# Engineering a nanobody against a Bacillota adhesin

The target was an adhesin from Bacillota, possibly a single domain of it: MKITNEAKPQIEQVLNDKNAQGLMMEVHESCCGKSPVFALVVFDENDNPELVNGIKVLIPEQYRDLAEKITIDLIDGELFVTGVEEHECCGHHDHDEGHCCHHNE

The starting nanobody, numbered sequentially along its chain, was: EVQLVESGGGLVQAGGSLRLSCAASGFTVRYFEMGWYRQAPGKQRVVVASIDINGNTDYSNSVKGRFTISRDNAKNTVYLQMNSLKPEDTAVYYCAKVVLWGGDGRLGPTYYWGQGTQVTVSS

Predicted starting complex, target first:
């Protein structure tokens, strides 16, 4: 996992503003694929966060392989997670195929 | 695959008590702000109680002193103990996980909601 030099000061500002100590990786699974997200967290004594460009990040071992592919970057003044291949989602008009976002439920 | 399942709602007489449970899966509740919200018919969903990432609790003025939010990290569960219930407490109660940044270019709360549990307080 990487954090760009451009993203670092913005992440530090957000951590300070929210009185948080670092980031924790989660993965939100959907029919469009795996979407890594990062929560602002406070660590306890049993946590062992790693440093990524000077930012403390807790990466659960189950997400290690995905974490190695991703970058947190600053793009047009906003923080983004990049490096994850997006699946083409089913779209809003596709009801009967094996795509997954809009089940008949 | 964040999932929140509320339980413990029901019909109760005014002055009674209920304990709501929110069983979480797909994440560890200890790391996140968690909250209880409620929505009465025709009204906006409003915060009732929260427990923040630092473990601090907060309550709306209408429930302060009567309701208690807590969490049990071993069971990955959040509770709302509701005492001295009033008819105005009648609502659907929702558990929420609150993520302050989702990595999608937005800074601000993203809410993950349960399905809700009905609480009805009769006079």
């Amino acid at each position: 996992m990487k954090i760009t030099n451009e993203a670092k000061p913005q992440i530090e500002q957000v951590l300070n503003d929210k009185n948080a100590q670092g980031l924790m990786m989660e993965v939100h699974e959907s029919c469009c694929g795996k979407s890594p997200v990062f929560a602002l967290v406070v660590f306890d004594e049993n946590d062992n966060p790693e440093l990524v460009n000077g930012i403390k990040v807790l990466i659960p071992e189950q997400y290690r392989d995905l974490a190695e592919k991703i970058t947190i970057d600053l793009i047009d003044g906003e923080l983004f997670v990049t490096g994850v291949e997006e699946h083409e989602c089913c779209g809003h008009h596709d009801h009967d195929e094996g795509h997954c976002c809009h089940h008949n439920e | 695959e964040v999932q929140l399942v509320e339980s413990g709602g029901g019909l109760v007489q005014a002055g009674g008590s209920l304990r709501l449970s929110c069983a979480a899966s797909g994440f560890t509740v200890r790391y996140f702000e968690m909250g209880w919200y409620r929505q009465a018919p025709g009204k906006q969903r409003v915060v009732v109680a929260s427990i923040d990432i630092n473990g601090n609790t907060d309550y709306s003025n209408s429930v302060k002193g009567r309701f208690t939010i807590s969490r049990d990290n071993a069971k990955n569960t959040v509770y709302l103990q509701m005492n001295s219930l009033k008819p105005e407490d009648t609502a659907v109660y929702y558990c929420a996980k609150v993520v302050l940044w989702g990595g999608d270019g937005r800074l601000g709360p993203t809410y993950y909601w349960g399905q809700g549990t009905q609480v009805t307080v009769s006079s």

All structures and changes in binding described here were predicted by computer, and none was measured experimentally.

## CDR2 packing and the CDR3 glycines

Round 1 gave the starting nanobody, the first template, phenylalanine in place of Ile53, proline in place of Leu100 and serine in place of Gly105. Predicted affinity decreased. Ile53 in CDR2 had rested on target Ala20, Val41 and Val42, while in CDR3 Leu100 had met target Lys18 and Leu40, and Gly105 had bonded to target Leu79. The variant could not be placed reliably, and no single replacement could be blamed.

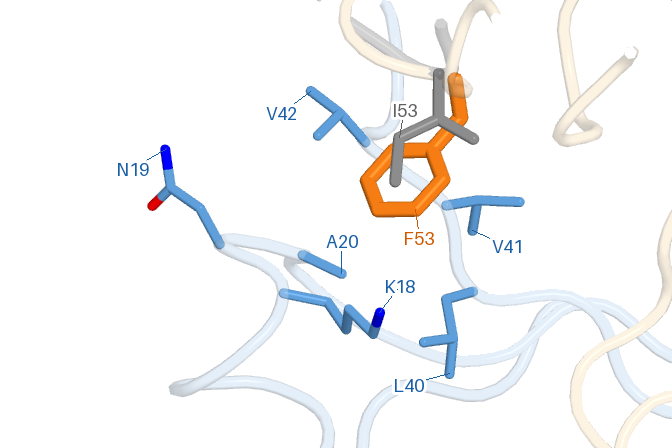
Phenylalanine (orange) in place of Ile53 (gray), near target Ala20, Val41 and Val42 (blue). In every panel, a dashed line is a polar contact in that particular model; some don't hold up in repeat predictions, and the text doesn't count them.

In round 2, valine in place of Gly105 was strongly disfavored by the calculation. The glycine had formed a backbone hydrogen bond with target strand residue Leu79. No dependable pose emerged, but a branched side chain may have hindered this close approach.

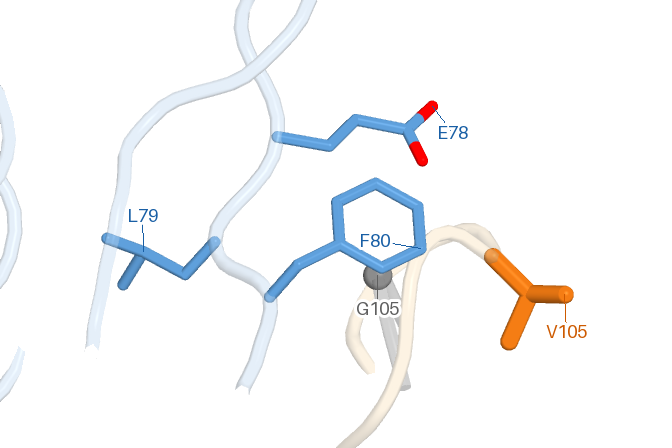
Valine in place of Gly105, overlaid on the earlier pose beside target Glu78, Leu79 and Phe80.

With leucine in place of Ile53 in round 3, predicted affinity was much lower, and the binding geometry became uncertain. Both residues are similarly hydrophobic, so the target patch of Ala20, Val41 and Val42 may have suited isoleucine's particular branching.

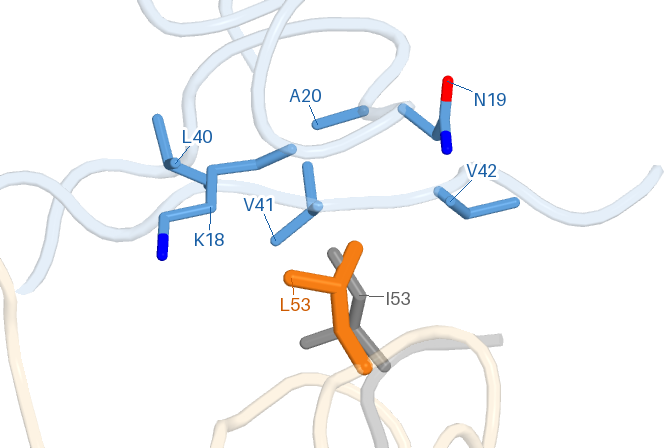
Leucine in place of Ile53, near target Ala20, Val41 and Val42.

Round 4 put serine in place of Gly103, and predicted affinity decreased. The glycine backbone had hydrogen-bonded to that of target Val81. Serine may have altered the loop's shape, though no trustworthy pose showed how.

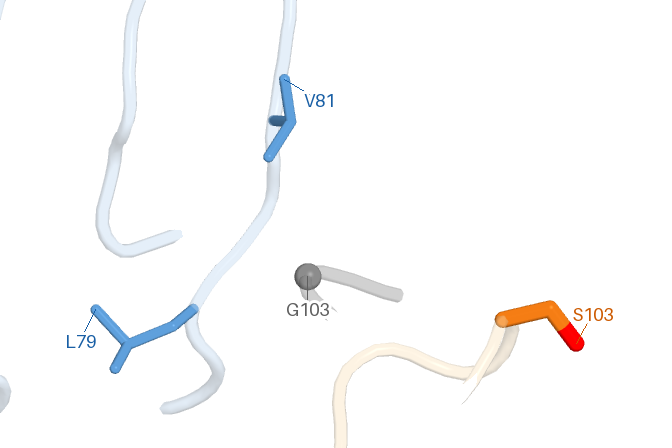
Serine in place of Gly103, overlaid on the earlier pose beside target Leu79 and Val81.

## The flanks of CDR3

Arginine in place of Lys97, in round 5, was disfavored by the calculation. Lysine had formed a salt bridge with target Glu26. Arginine kept the charge yet gave no convincing complex, suggesting that geometry also mattered.

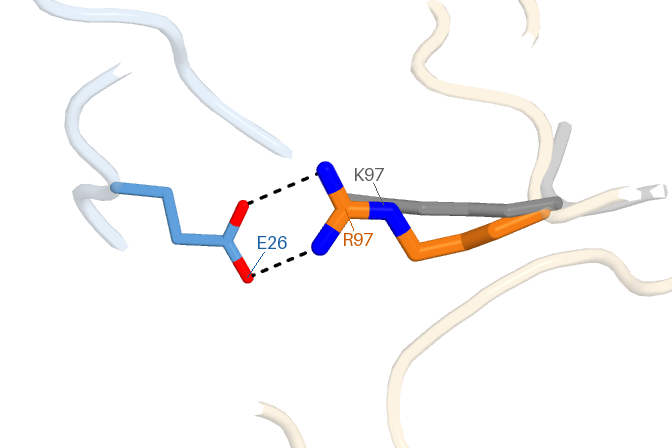
Arginine in place of Lys97, near target Glu26.

Round 6 combined isoleucine in place of Thr57 with phenylalanine in place of Leu107, and predicted affinity increased. Position 57 in CDR2 made no persistent target contact either way. Leu107 had touched target Val14, whereas the larger aromatic ring also reached target Leu79, plausibly covering more hydrophobic surface. This variant became the template.

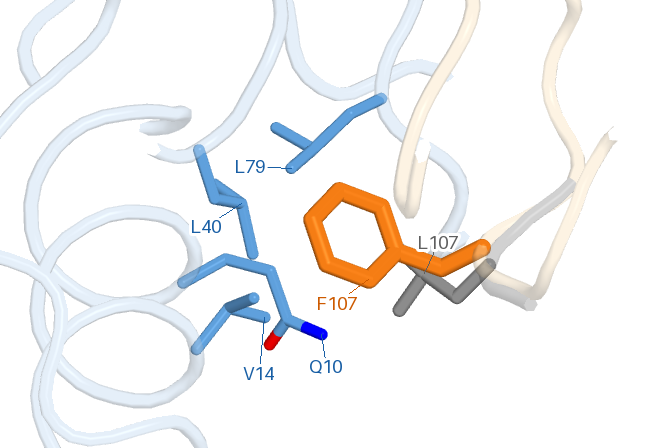
Phenylalanine in place of Leu107, near target Val14 and Leu79.

## The central strand and its neighbors

Round 7 introduced tyrosine in place of Phe32, asparagine in place of Leu100 and alanine in place of Gly103. Predicted affinity decreased sharply. Tyr32 in CDR1 kept the contacts with target Met24, Glu26 and Ala39 and added a hydrogen bond to that glutamate. However, polar Asn100 lost target Lys18 and only grazed Leu40, and Ala103 lost the backbone bond to target Val81. These losses probably outweighed the new bond.

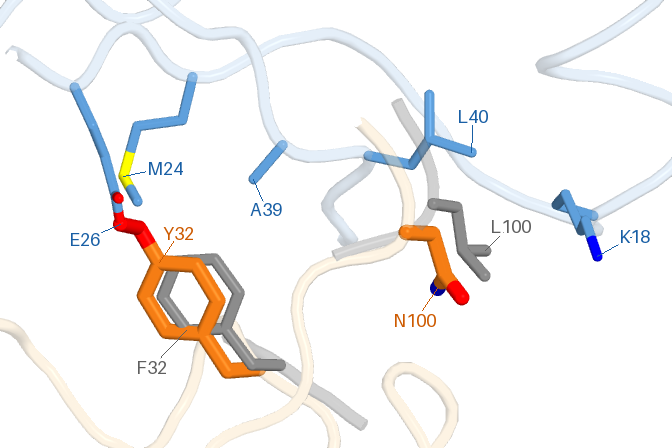
Tyrosine in place of Phe32 and asparagine in place of Leu100, near target Glu26 and Leu40.

Round 8 introduced valine in place of Leu100, phenylalanine in place of Trp101 and proline in place of Gly103. Predicted affinity was higher. Val100 and Phe101 both gained backbone hydrogen bonds to target strand residue Phe38. The valine lay against target Ala39 and Leu40, while the new ring kept target Phe38, Ile72 and Leu79 and exchanged Leu23 for Phe80 and Val81.

Pro103 rested on target His28 and Val37, and the backbone bond to target Val81 passed to Gly105, which released target Leu79. In CDR2, Asn54 gained a bond to the backbone of target Lys18. CDR3 appeared to have settled into a better pairing with the target's strands, and all three replacements entered the template.

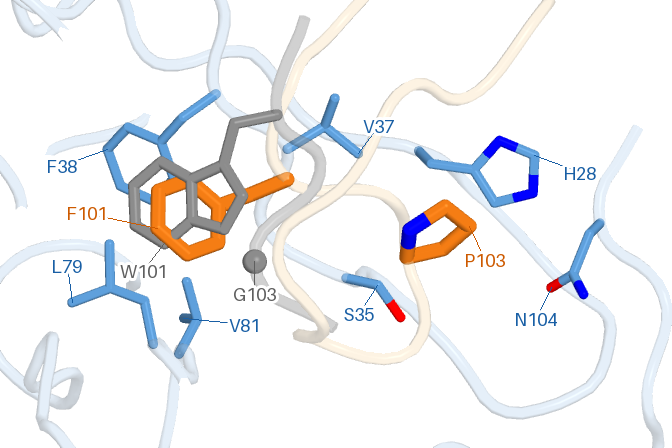
Phenylalanine in place of Trp101 and proline in place of Gly103, near target His28, Val37, Phe38 and Val81.

## The periphery and the hydrophobic core

In round 9, histidine in place of Thr110 greatly increased predicted affinity. Neither residue at this CDR3 position touched the target consistently, and Val99 lost a contact with target Val37, so the contacts did not explain the gain. His110 was carried forward.

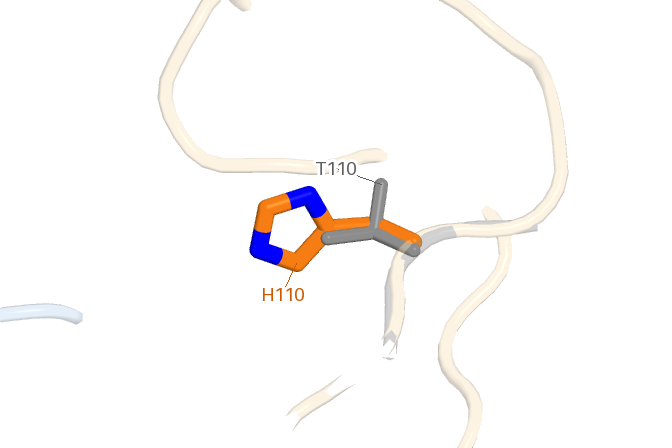
Histidine in place of Thr110, with no target residue close enough to draw.

Glutamate in place of Arg30 and isoleucine in place of Phe101, paired in round 10, were strongly disfavored by the calculation. Arg30 in CDR1 had formed a salt bridge with target Asp44, and Phe101 had occupied the hydrophobic cluster around target Phe38. Charge repulsion and poorer packing were both plausible, but the variant's placement was unreliable.

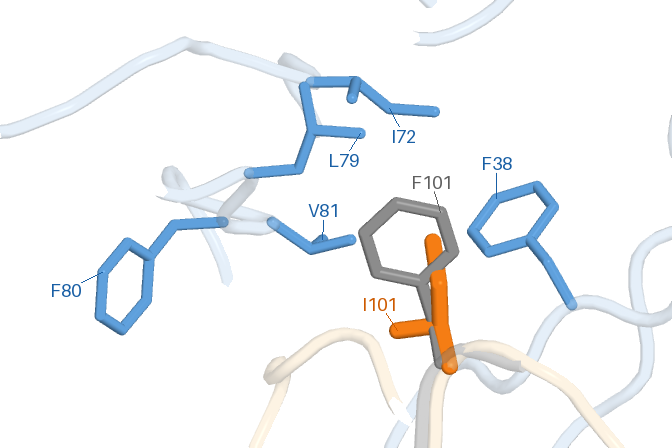
Isoleucine in place of Phe101, near target Phe38, Ile72 and Leu79.

Round 11 restored threonine in place of Ile57, and predicted affinity was essentially unchanged. Neither residue engaged the target steadily, which pointed to Phe107 as the source of the gain in round 6. The template kept Ile57.

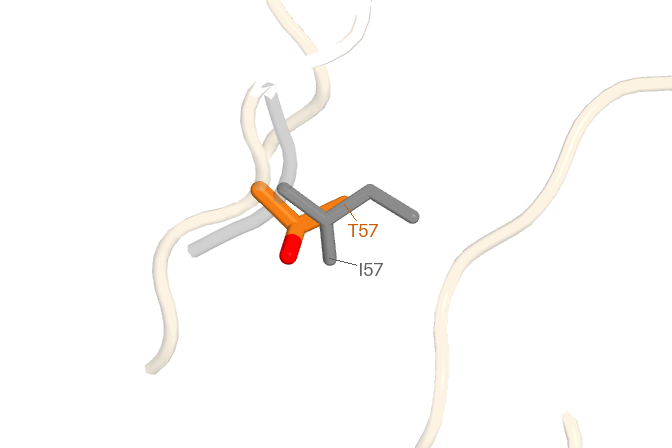
Threonine in place of Ile57, with no target residue close enough to draw.

Round 12 put glutamine in place of Asn54 and isoleucine in place of Phe101, and predicted affinity was much lower. Asn54 had bonded to the backbones of target Lys18 and Asn19; glutamine kept only the latter bond, while touching target Val42. Ile101 preserved its backbone bond but lost target Ile72, Leu79 and Phe80, suggesting that it was too small to span the cluster.

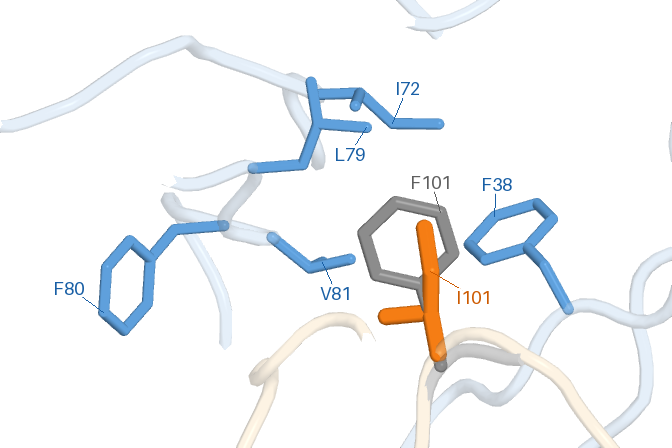
Isoleucine in place of Phe101, near target Phe38, Phe80 and Val81.

With leucine in place of Val100 in round 13, predicted affinity decreased steeply. Leucine retained the bond to target Phe38 and the contact with Leu40 but lost Ala39, and binder Pro103 parted from target His28 and Val37. Compact valine, which favors an extended backbone, may have helped to position the whole loop.

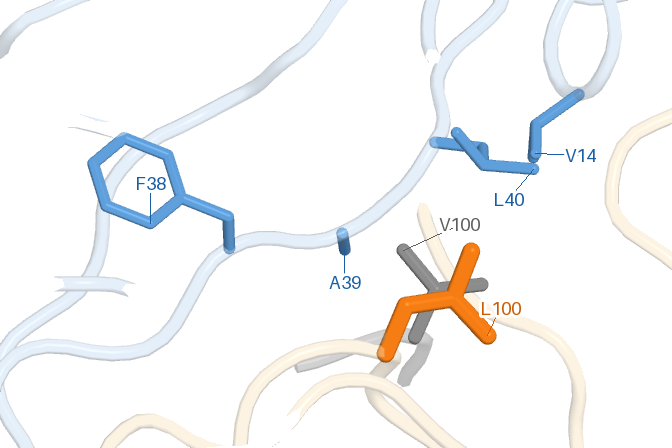
Leucine in place of Val100, near target Phe38, Ala39 and Leu40.

Round 14 tested histidine in place of Arg30 with tryptophan in place of Gly102, a pair strongly disfavored by the calculation. His30 lost the salt bridge to target Asp44. Where glycine had only brushed the surface, Trp102 reached target Ile11, Leu23, Phe38, Ile72 and Leu79 and bonded to the Phe38 backbone, while binder Val100 lost its own bond there. Either the rearranged loop or the missing salt bridge could have outweighed this new packing.

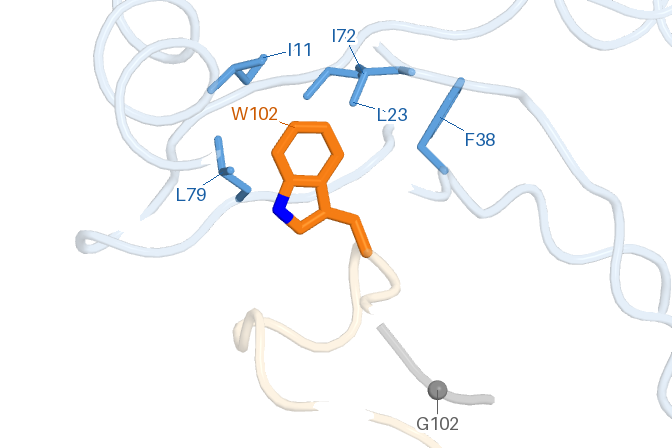
Tryptophan in place of Gly102, with the old binder overlaid on the new pose near target Ile11, Leu23 and Phe38.

In round 15, tryptophan in place of Phe101 made predicted affinity much lower. The larger ring gained target Leu23 but lost Ile72 and Phe80, and a new salt bridge between binder Arg106 and target Glu78 did not compensate. In this loop, phenylalanine seemed the better fit.

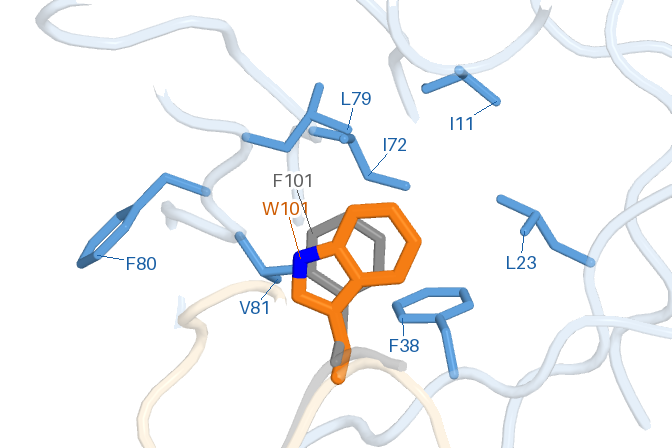
Tryptophan in place of Phe101, near target Leu23, Phe38, Ile72 and Phe80.

## CDR1 and the length of CDR3

Round 16 placed phenylalanine in place of Tyr31 and methionine in place of Tyr112, and predicted affinity decreased greatly. Phe31 still lay against target Met24, Val41 and Asp47 but, lacking a hydroxyl, lost the hydrogen bonds to target Asp44 and Asp47. Met112 lost the bond to target His28. Polar contacts probably mattered at one or both sites.

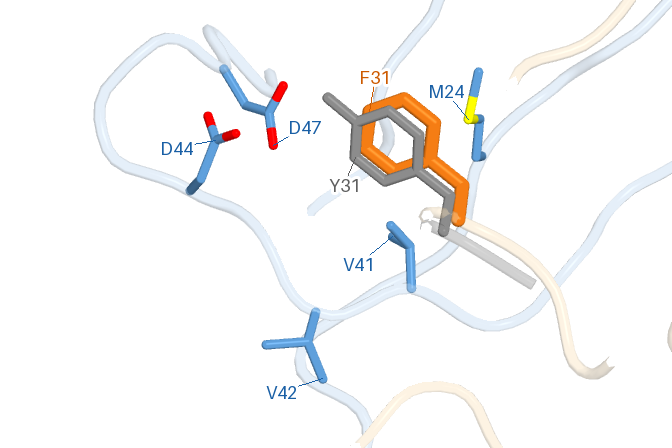
Phenylalanine in place of Tyr31, near target Met24, Asp44 and Asp47.

Round 17 combined asparagine in place of Phe27, isoleucine in place of Arg30 and leucine in place of Val99. Predicted affinity was lower. Position 27 gave up a marginal contact with target Glu26, Ile30 lost the salt bridge, and position 99 shifted from target Ala39 to Val37 and Phe38. Binder Pro103 and Tyr112 also lost their interactions with target His28, leaving several possible causes.

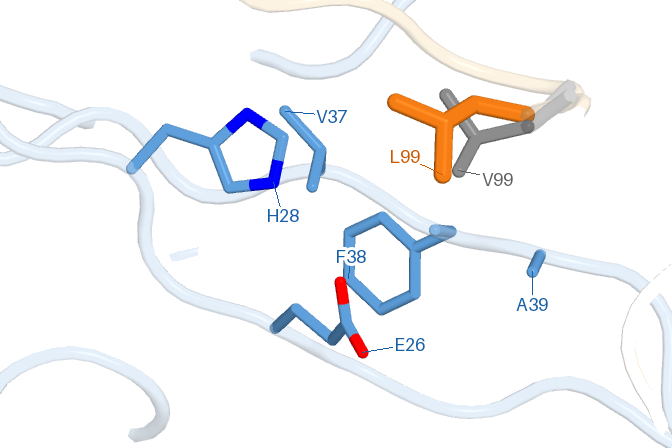
Leucine in place of Val99, near target Val37, Phe38 and Ala39.

Round 18 restored leucine in place of Val100, tryptophan in place of Phe101 and glycine in place of Pro103, and the calculation strongly disfavored it. Both backbone bonds to target Phe38 disappeared, as did the bond from binder Gly105 to target Val81. This supported backbone pairing as an explanation for round 8.

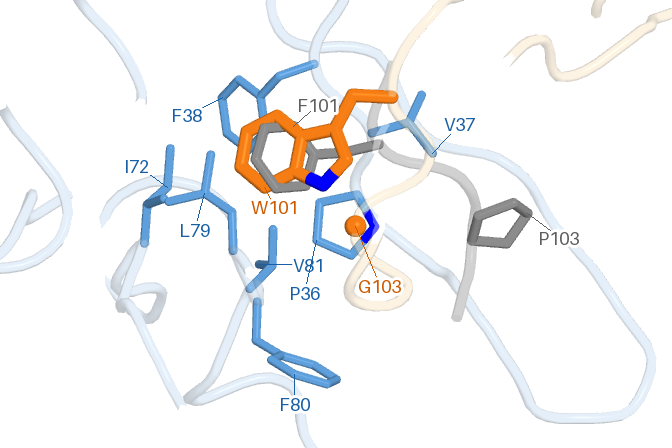
Tryptophan in place of Phe101 and glycine in place of Pro103, near target Val37, Phe38 and Val81.

In round 19, serine in place of Lys97 decreased predicted affinity. The short, neutral side chain lost the salt bridge with target Glu26, and a new one between binder Arg30 and target Asp47 did not make up the difference. Together with round 5, this suggested a preference for both the charge and the shape of lysine.

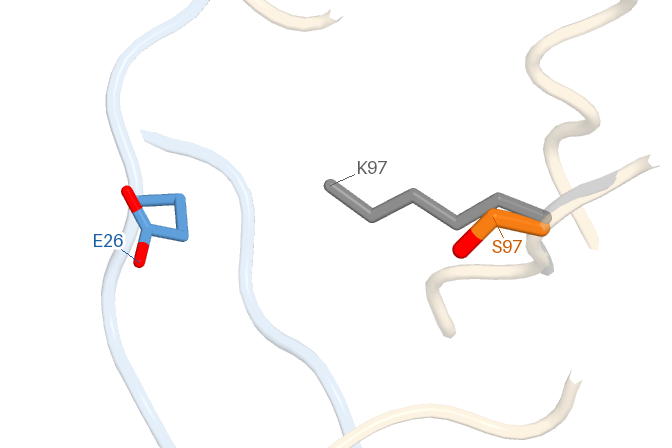
Serine in place of Lys97, near target Glu26.

## The whole interface

The best design was the template from round 9, with much higher predicted affinity than the starting nanobody. It carried Ile57, Val100, Phe101, Pro103, Phe107 and His110: EVQLVESGGGLVQAGGSLRLSCAASGFTVRYFEMGWYRQAPGKQRVVVASIDINGNIDYSNSVKGRFTISRDNAKNTVYLQMNSLKPEDTAVYYCAKVVVFGPDGRFGPHYYWGQGTQVTVSS

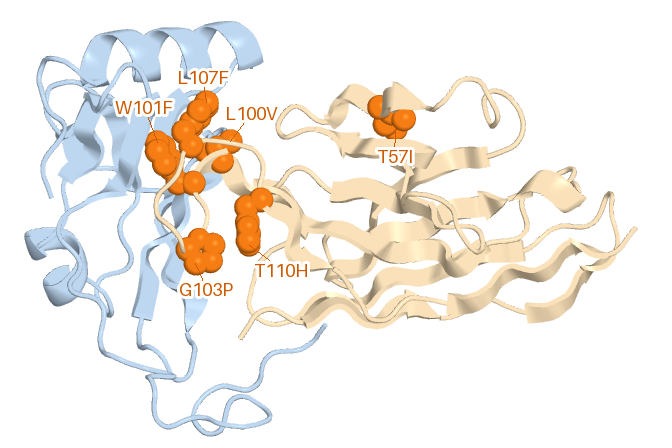
The final complex, with the target pale blue, the binder pale orange and the side chains that differ from the start as orange spheres.

The predictions favored a CDR3 whose backbone paired with target Phe38, Leu79 and Val81 and whose hydrophobic side chains were closely matched in size. In the binder, this meant compact valine at 100, phenylalanine at 101 and 107, glycine at 105 and, in that setting, proline at 103. Around this core they favored Ile53 against target Val41 and Val42, Lys97 opposite target Glu26 and, on evidence from combined replacements only, Arg30 and Tyr31 beside target Asp44 and Asp47. Binder His110 was strongly favored without an evident contact.

The predictions argued against adding bulk at binder positions 100, 101 and 105, and against removing the polar partners of the target's acidic residues. Even conservative replacements, such as leucine at 53 or arginine at 97, lowered predicted affinity.